Reading a nanobody interface on an archaeal CBS domain protein

An aspartate sits on a strand of our target, a CBS domain-containing protein from Archaea, offering a negative charge beside a row of hydrophobic side chains. What should a nanobody bring to such a surface?

The target sequence is: MRVKELMSADIVTVPSGATMKGAAGQMLHNGVGSVIVMNDGTPAGIITEMDALRVGYGTNRPFENVPVWKVMSRPLVTIEPSKTIQTAIGRMEKQGVKKLPVVSGFDLVGMLTMSDIVRNHGELLTEARNLESGHGSRDPDEWRGNDD

The starting nanobody is: QVQLVESGGGVVQTGDSLMLSCTVSGHTVSLRNTGWFRQTPRKQREFVAAILRGDGLEIYGNSVKGRFTVSRDNAKNMVYLRMNSLKPEDTAVYFCAVPSLGGGVVVSSSSYAYWGQGTQVTVSS

The predicted pose of the binder on its target:
């Protein structure tokens, strides 16, 4: 299974000149747990809900007074759409992240999250069972992948 | 100058299929990404699908994934959007678009510089 098969097109961005109020607003309005900080068309960093909690708890400042460039995670850790989910999980673990922007050449094309991988657990089990049975007695009624 | 013309829109019933075409001139379709967007009167443009320059990686919006297919015919310099299992919520004006050169956010309408005039798709209940 490849990154391009599980990645989401739900990419929400803010410009590097934005504040944490703008970033939090985009997360809330779009129902997403992270935003990508863009600098002149280039992905520069990521801000998560946990980053927003840390800012609110740790700085005692209104979000409108906290610039996103001071908060965002750098360098931005990405993955290519052709990579395997196993490679993506390994990169998430190595870098201590749960979300990977998906990049093809110069283009931001999607987002892959650990939650996306977990949600597709049933399809992964079905694929493993089919491989274990060997050569291709495949019953369509035995597919147990669930999309939530 | 890059020009885009959409065609193939119309009125169809729920569950029907429809194929839209995007005729491109002034540019070779394999050298730039081509995106499909749709708009209803009171909403911002929604990303539908894209096909990337070069090897033709296909990107789909979550609301259409598994139902729509984007494709490209390099010989005719055209991009297609095949829409299967149409629903009333698919009713919109559909646009094809091409970015300026360089990288961008494939799913973001702000990354696209050249737009067609759009074609209406109406899905009746």
């Amino acid at each position: 299974m490849r990154v391009k098969e599980l990645m989401s097109a739900d990419i929400v961005t803010v410009p590097s000149g934005a504040t944490m109020k703008g970033a939090a607003g985009q997360m809330l309005h779009n129902g997403v747990g992270s935003v990508i900080v863009m600098n002149d068309g280039t992905p520069a960093g990521i801000i998560t809900e946990m980053d927003a909690l840390r800012v609110g708890y740790g700085t005692n400042r209104p979000f409108e007074n906290v610039p996103v460039w001071k908060v965002m995670s750098r360098p931005l850790v990405t993955i290519e759409p052709s990579k395997t989910i196993q490679t993506a999980i390994g990169r998430m673990e190595k870098q201590g992240v749960k979300k990977l922007p998906v990049v093809s050449g110069f283009d931001l094309v999607g987002m892959l999250t650990m939650s996306d991988i977990v949600r597709n657990h049933g399809e992964l089990l079905t694929e493993a069972r089919n491989l274990e049975s060997g050569h291709g007695s495949r019953d369509p009624d035995e597919w147990r992948g669930n999309d939530d | 100058q890059v020009q885009l013309v959409e065609s193939g829109g119309g009125v169809v019933q729920t569950g029907d299929s429809l194929m839209l075409s995007c005729t491109v001139s002034g540019h070779t379709v394999s050298l730039r990404n081509t995106g499909w967007f749709r708009q209803t009167p009171r909403k911002q443009r929604e990303f539908v699908a894209a096909i990337l320059r070069g090897d033709g990686l296909e990107i789909y919006g979550n609301s259409v994934k598994g139902r729509f297919t984007v494709s490209r015919d390099n010989a005719k310099n055209m991009v297609y959007l095949r829409m299967n299992s149409l629903k009333p919520e698919d009713t919109a004006v559909y646009f094809c678009a091409v970015p300026s050169l360089g990288g961008g956010v494939v799913v973001s309408s702000s990354s696209y510089a050249y737009w067609g005039q759009g074609t209406q798709v109406t899905v009746s209940s």

All structures and binding effects here are computed rather than measured, and they may be mistaken. Numbering runs sequentially along each chain, without an antibody numbering scheme.

That aspartate is the target's Asp107, followed by Leu108 and Val109. The binder meets it with Asn33 in CDR1 and Arg53 in CDR2, while CDR3 hydrogen-bonds to the backbone of Leu108. Each candidate alters the current lead, initially this starting nanobody, and every change names a binder position.

1. Rank N33K/L57S/I59M against the current lead: which binds the target more strongly? Result: The lead, by a wide predicted margin. In the lead, Asn33 hydrogen-bonds to the target's Asp107, while in CDR2 Leu57 rests against the target's Lys4 and Pro81, and Ile59 against its Val109. The candidate cannot be placed reliably on the target. Disturbing polar and hydrophobic contacts together may be too much, but we cannot single out one change.

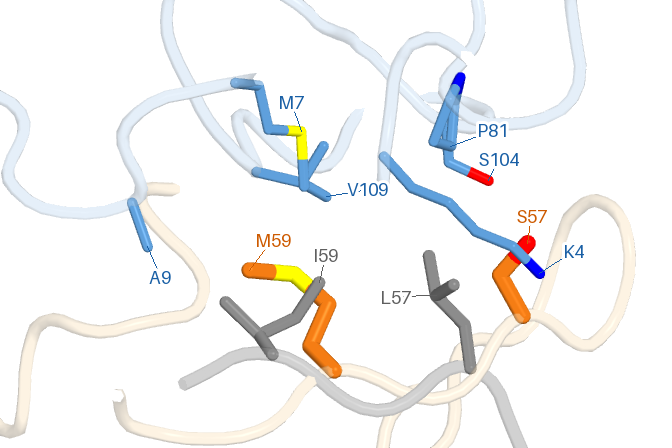
I59M and L57S near the target's Lys4, Pro81 and Val109, with old side chains gray, new ones orange and target residues blue. The close-ups each come from a single predicted structure, whose polar contacts are dashed; the description keeps to bonds found in a majority of the models.

2. Is the G103D variant a weaker or stronger partner for the target? Result: Much weaker, the prediction says. Gly103 in CDR3 only grazes the target's Gly41, Phe106 and Asp107, yet with aspartate there no dependable complex emerges. The new carboxylate may be repelled by Asp107, or the loop may need glycine's flexibility.

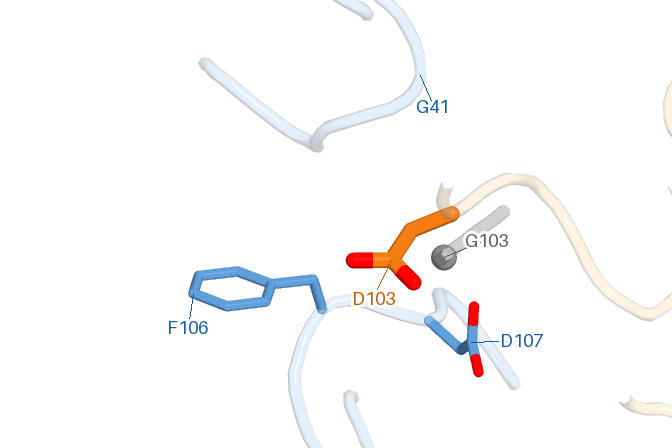
G103D beside the target's Gly41, Phe106 and Asp107.

3. Does N33G/G104P/V106L disrupt the binder's association with the target? Result: Yes, severely, in the model. Besides the Asn33 bond, the lead has CDR3 backbone bonds from Gly104 to the target's Asp107 and Leu108, and from Val106 to Leu108. Val106 also lies against the target's Asp107 and Val109. No trustworthy arrangement is found for the candidate. Glycine removes Asn33's amide and proline lacks a backbone NH, so lost hydrogen bonds are a plausible cause.

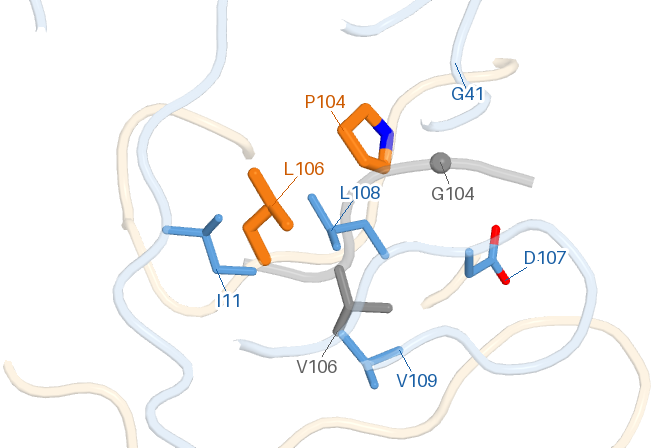
V106L and G104P with the target's Asp107, Leu108 and Val109.

4. If V105F were made, would binding to the target suffer? Result: Yes, predicted binding would suffer greatly. Val105 in CDR3 nestles against the target's Met38 and Leu108, whereas the phenylalanine version has no convincing fit. Both side chains are hydrophobic, so size or shape is the likely problem.

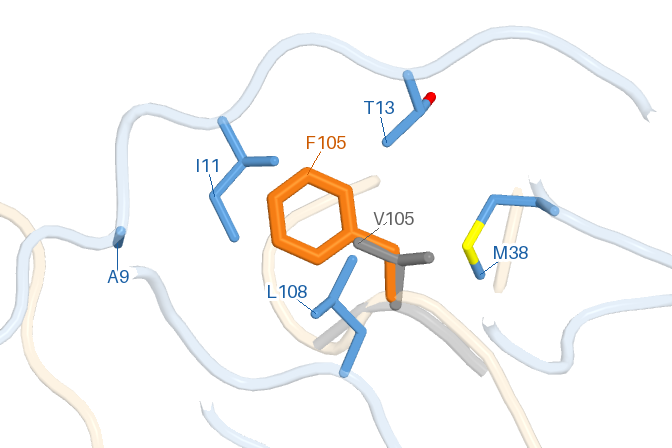
V105F among the target's Ile11, Met38 and Leu108.

5. Which binds more strongly, R53P/G103S/G104S or the current lead? Result: The lead is predicted to be far stronger. Proline removes Arg53's salt bridge to the target's Asp107, and the serines replace the glycines that approach the same residue. The candidate's position on the target is uncertain, and either the lost charge or a less pliable CDR3 could be responsible.

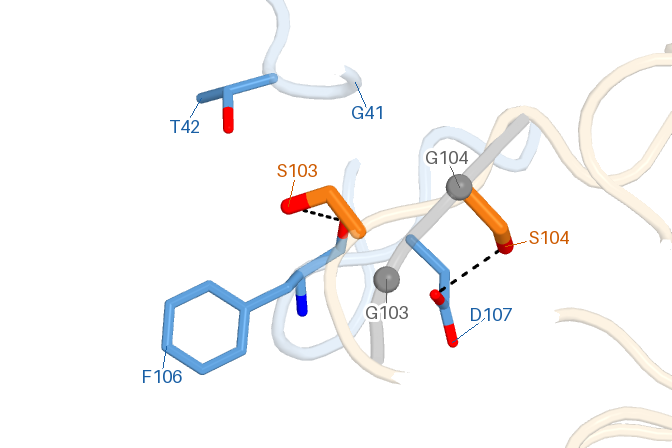
G104S and G103S near the target's Gly41, Phe106 and Asp107.

6. Does L31E/S109V make a weaker or stronger partner? Result: Stronger, by prediction, and it becomes the lead. Neither position 31 in CDR1 nor 109 in CDR3 touches the target consistently, before or after. Elsewhere, the binder's Val105 gains contact with the target's Ile11, and framework Phe47 loses contact with its Ala9. The loops may settle differently, but the contacts do not explain the gain.

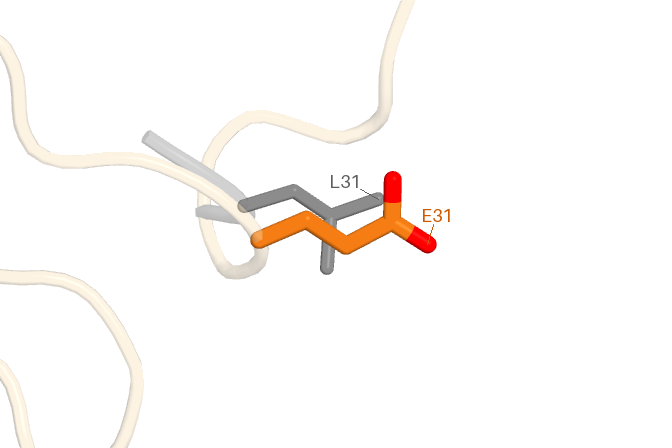
L31E, with no target residue close enough to be drawn.

7. Does V107A disrupt association with the target? Result: No, the computed association improves, and we carry this change forward. The binder's Val107 in CDR3 touches the target's Ala9 and Ile11; alanine keeps only Ala9, while the binder's Phe47 returns to that same residue. Why would less side chain help? Perhaps it lets the framework sit closer.

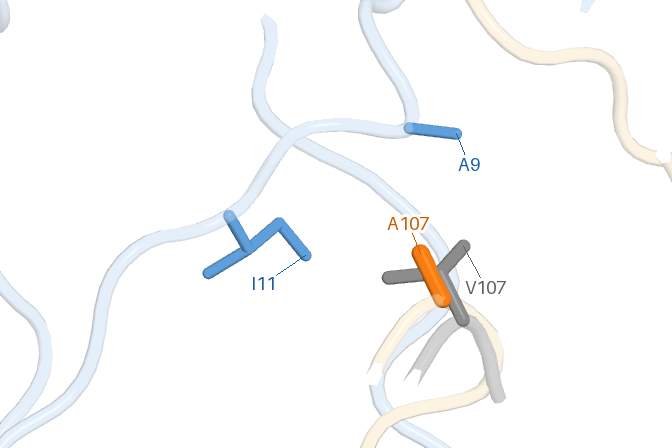
V107A beside the target's Ala9 and Ile11.

8. Would binding suffer if L57Y were made? Result: Yes, a large loss is predicted. In the current lead, Leu57 touches the target's Pro81; tyrosine reaches Lys4 as well. However, framework Lys65 loses its hydrogen bond to the backbone of the target's Glu5. The ring may shift the binder, and an added contact need not mean a better fit.

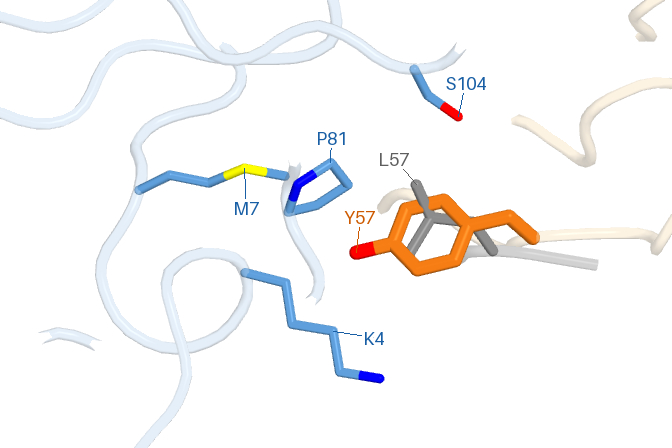
L57Y near the target's Lys4 and Pro81.

9. Rank S100A/L101R/S111T against the current lead: which is the stronger binder? Result: The variant comes out stronger in the prediction and takes over as lead. None of these CDR3 positions makes lasting contact in either version. Yet the binder's backbone gains hydrogen bonds, from Gly103 to the target's Asp107 and from Gly104 to the backbone of its Gly41. The changes may shape the loop indirectly, though their separate contributions are unknown.

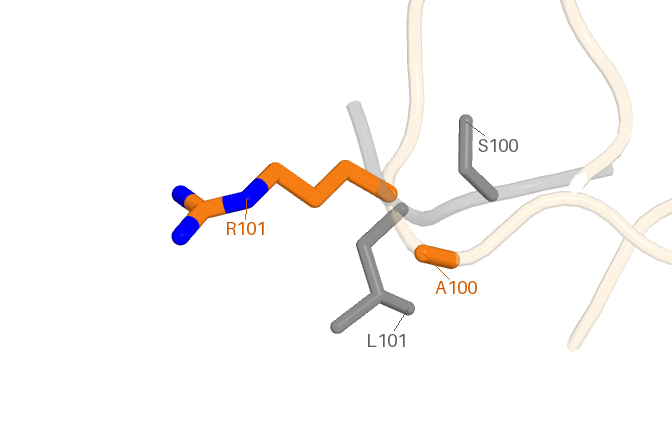
L101R and S100A, with no target residue near enough to be drawn.

10. Is I59V/G102H a weaker or stronger partner? Result: Apparently neither, as modelled, so the lead stays. Valine preserves Ile59's contact with the target's Val109, which the binder's Leu57 now also reaches. Histidine at CDR3 position 102 merely brushes the target's Asp107, as glycine does. A slightly smaller hydrophobic side chain at 59 seems sufficient.

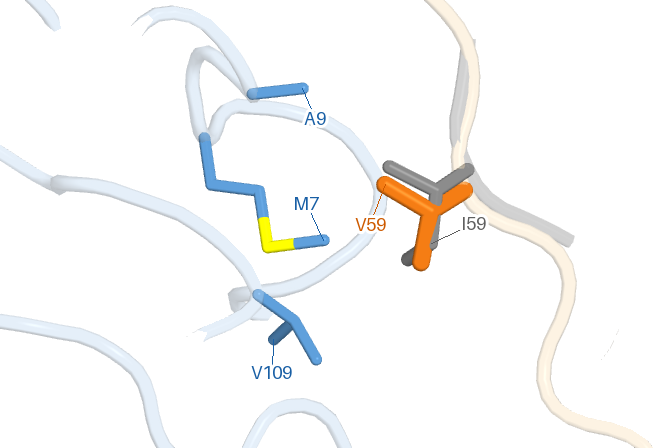
I59V near the target's Met7, Ala9 and Val109.

11. Does G103I/V105E disrupt the association? Result: Yes, the predicted disruption is large. Ile103 leans on the target's Phe106 but lacks the glycine's backbone bond to Asp107. The binder's Gly104 picks up a bond to Asp107 while losing the one to Gly41. Glu105 touches and hydrogen-bonds to the target's Thr13, abandoning valine's contacts with Ile11, Met38 and Leu108. A charge probably suits that hydrophobic patch poorly, although either change could be costly.

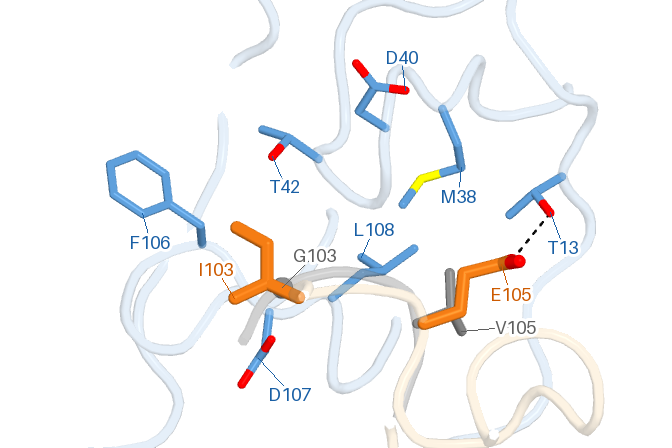
V105E and G103I with the target's Thr13, Met38, Phe106, Asp107 and Leu108.

12. If G102K/V106F/A107E were made, would binding suffer? Result: Yes, it is expected to suffer badly. In the lead, Gly102 skims the target's Asp107, Val106 sits against its Asp107 and Val109 while bonding to the Leu108 backbone, and Ala107 touches its Ala9. The candidate yields no credible binding geometry. Crowding at 106 and 107 is a reasonable suspicion, but neither change is tested alone.

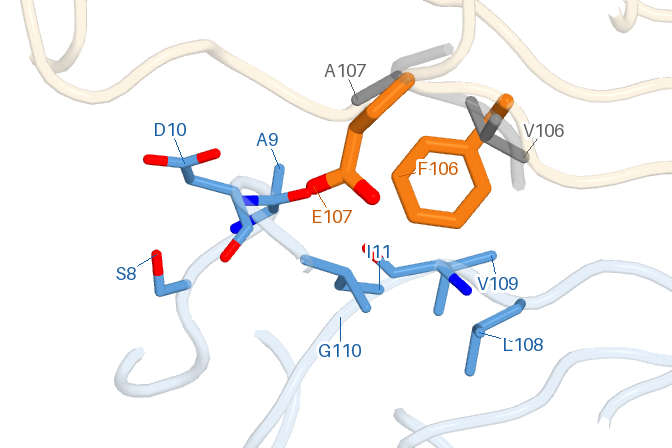
V106F and A107E, with the variant laid onto the earlier design's pose near the target's Ala9, Ile11, Leu108 and Val109.

13. Set G102P against the current lead: which binds more strongly? Result: Neither; their predicted binding looks equivalent, and the lead is kept. Proline exchanges glycine's glancing contact with the target's Asp107 for a contact with its Phe106. Together with the histidine result, this suggests that position 102 has some latitude.

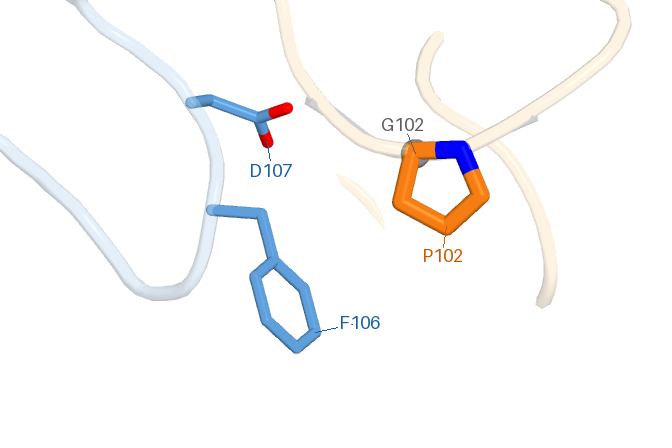
G102P beside the target's Phe106 and Asp107.

14. Is G104M/V105F a weaker or stronger partner? Result: Far weaker, according to the model. Met104 keeps the backbone bond to the target's Leu108 and gains one to Asp107, but loses Gly41. Phe105 retains the target's Ile11 and Leu108 and trades Met38 for Thr13, while the binder's Val106 comes away from the target's Val109. Added bulk may be displacing the loop, in keeping with candidate 4.

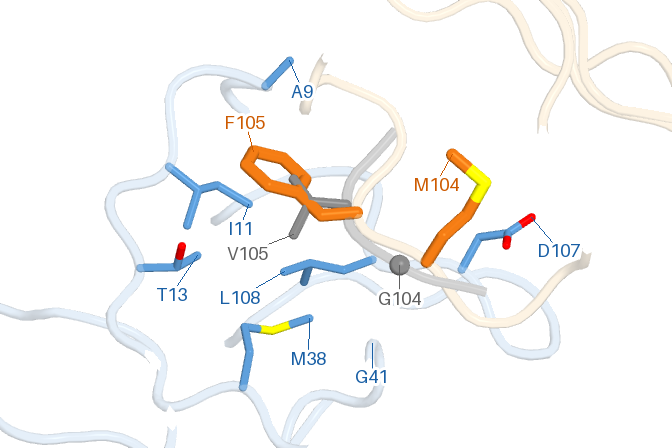
V105F and G104M among the target's Ile11, Thr13, Met38, Gly41 and Leu108.

15. Does I59T/A107Y disrupt association? Result: Yes, predicted association falls sharply. Thr59 replaces hydrophobic contact with the target's Val109 by a hydrogen bond to its backbone. Tyr107 keeps the target's Ala9 and adds both contact and a hydrogen bond to the Ile11 backbone, while the binder's Val105 loses Ile11. The binder's Leu57 also reaches Val109, and its Gly104 bonds to the backbone of the target's Phe106. The new bonds may not repay the disturbed hydrophobic fit, though we cannot apportion the loss.

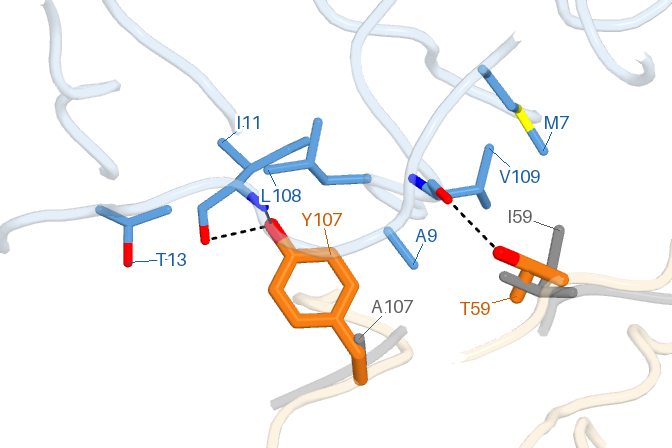
A107Y and I59T near the target's Ala9, Ile11 and Val109.

The best design overall is candidate 9, which carries L31E/S100A/L101R/V107A/S109V/S111T. It has a confidently modelled interface and is predicted to bind far better than the start.

Its sequence is: QVQLVESGGGVVQTGDSLMLSCTVSGHTVSERNTGWFRQTPRKQREFVAAILRGDGLEIYGNSVKGRFTVSRDNAKNMVYLRMNSLKPEDTAVYFCAVPARGGGVVASVSTYAYWGQGTQVTVSS

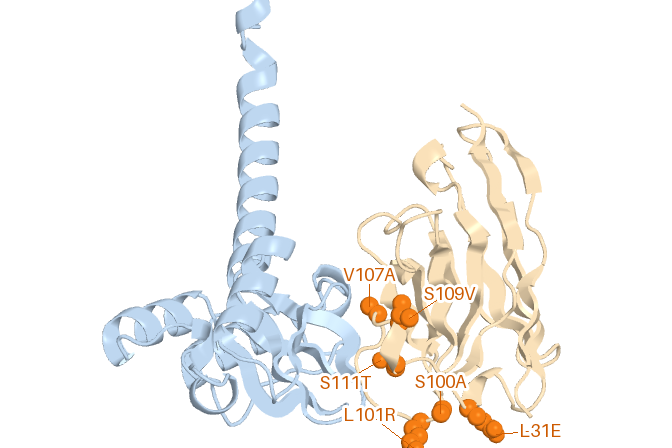
The final complex, with the target pale blue, the binder pale orange and side chains that differ from the start as orange spheres.

So what does this target want? The predictions favor a CDR3 whose backbone lies close against it: binder glycines at 103 and 104 bond to the target's Asp107, Gly41 and Leu108, and Val106 also bonds to Leu108. They favor compact hydrophobic side chains, with Val105 against the target's Ile11, Met38 and Leu108, Val106 and isoleucine or valine at 59 against its Val109, Leu57 against its Lys4 and Pro81, and Ala107 beside Phe47 at its Ala9. Around that core, the binder's Asn33, Asn62 and Lys65 hydrogen-bond to the target's Asp107, Ser8 and Met7 backbone, respectively.

Position 102 accepts some variety, and loop positions away from the target are worth exploring. The predictions argue most directly against aspartate at 103, phenylalanine at 105 and tyrosine at 57. Combined changes also caution against replacing Gly104 or adding bulk or charge across binder positions 105 to 107.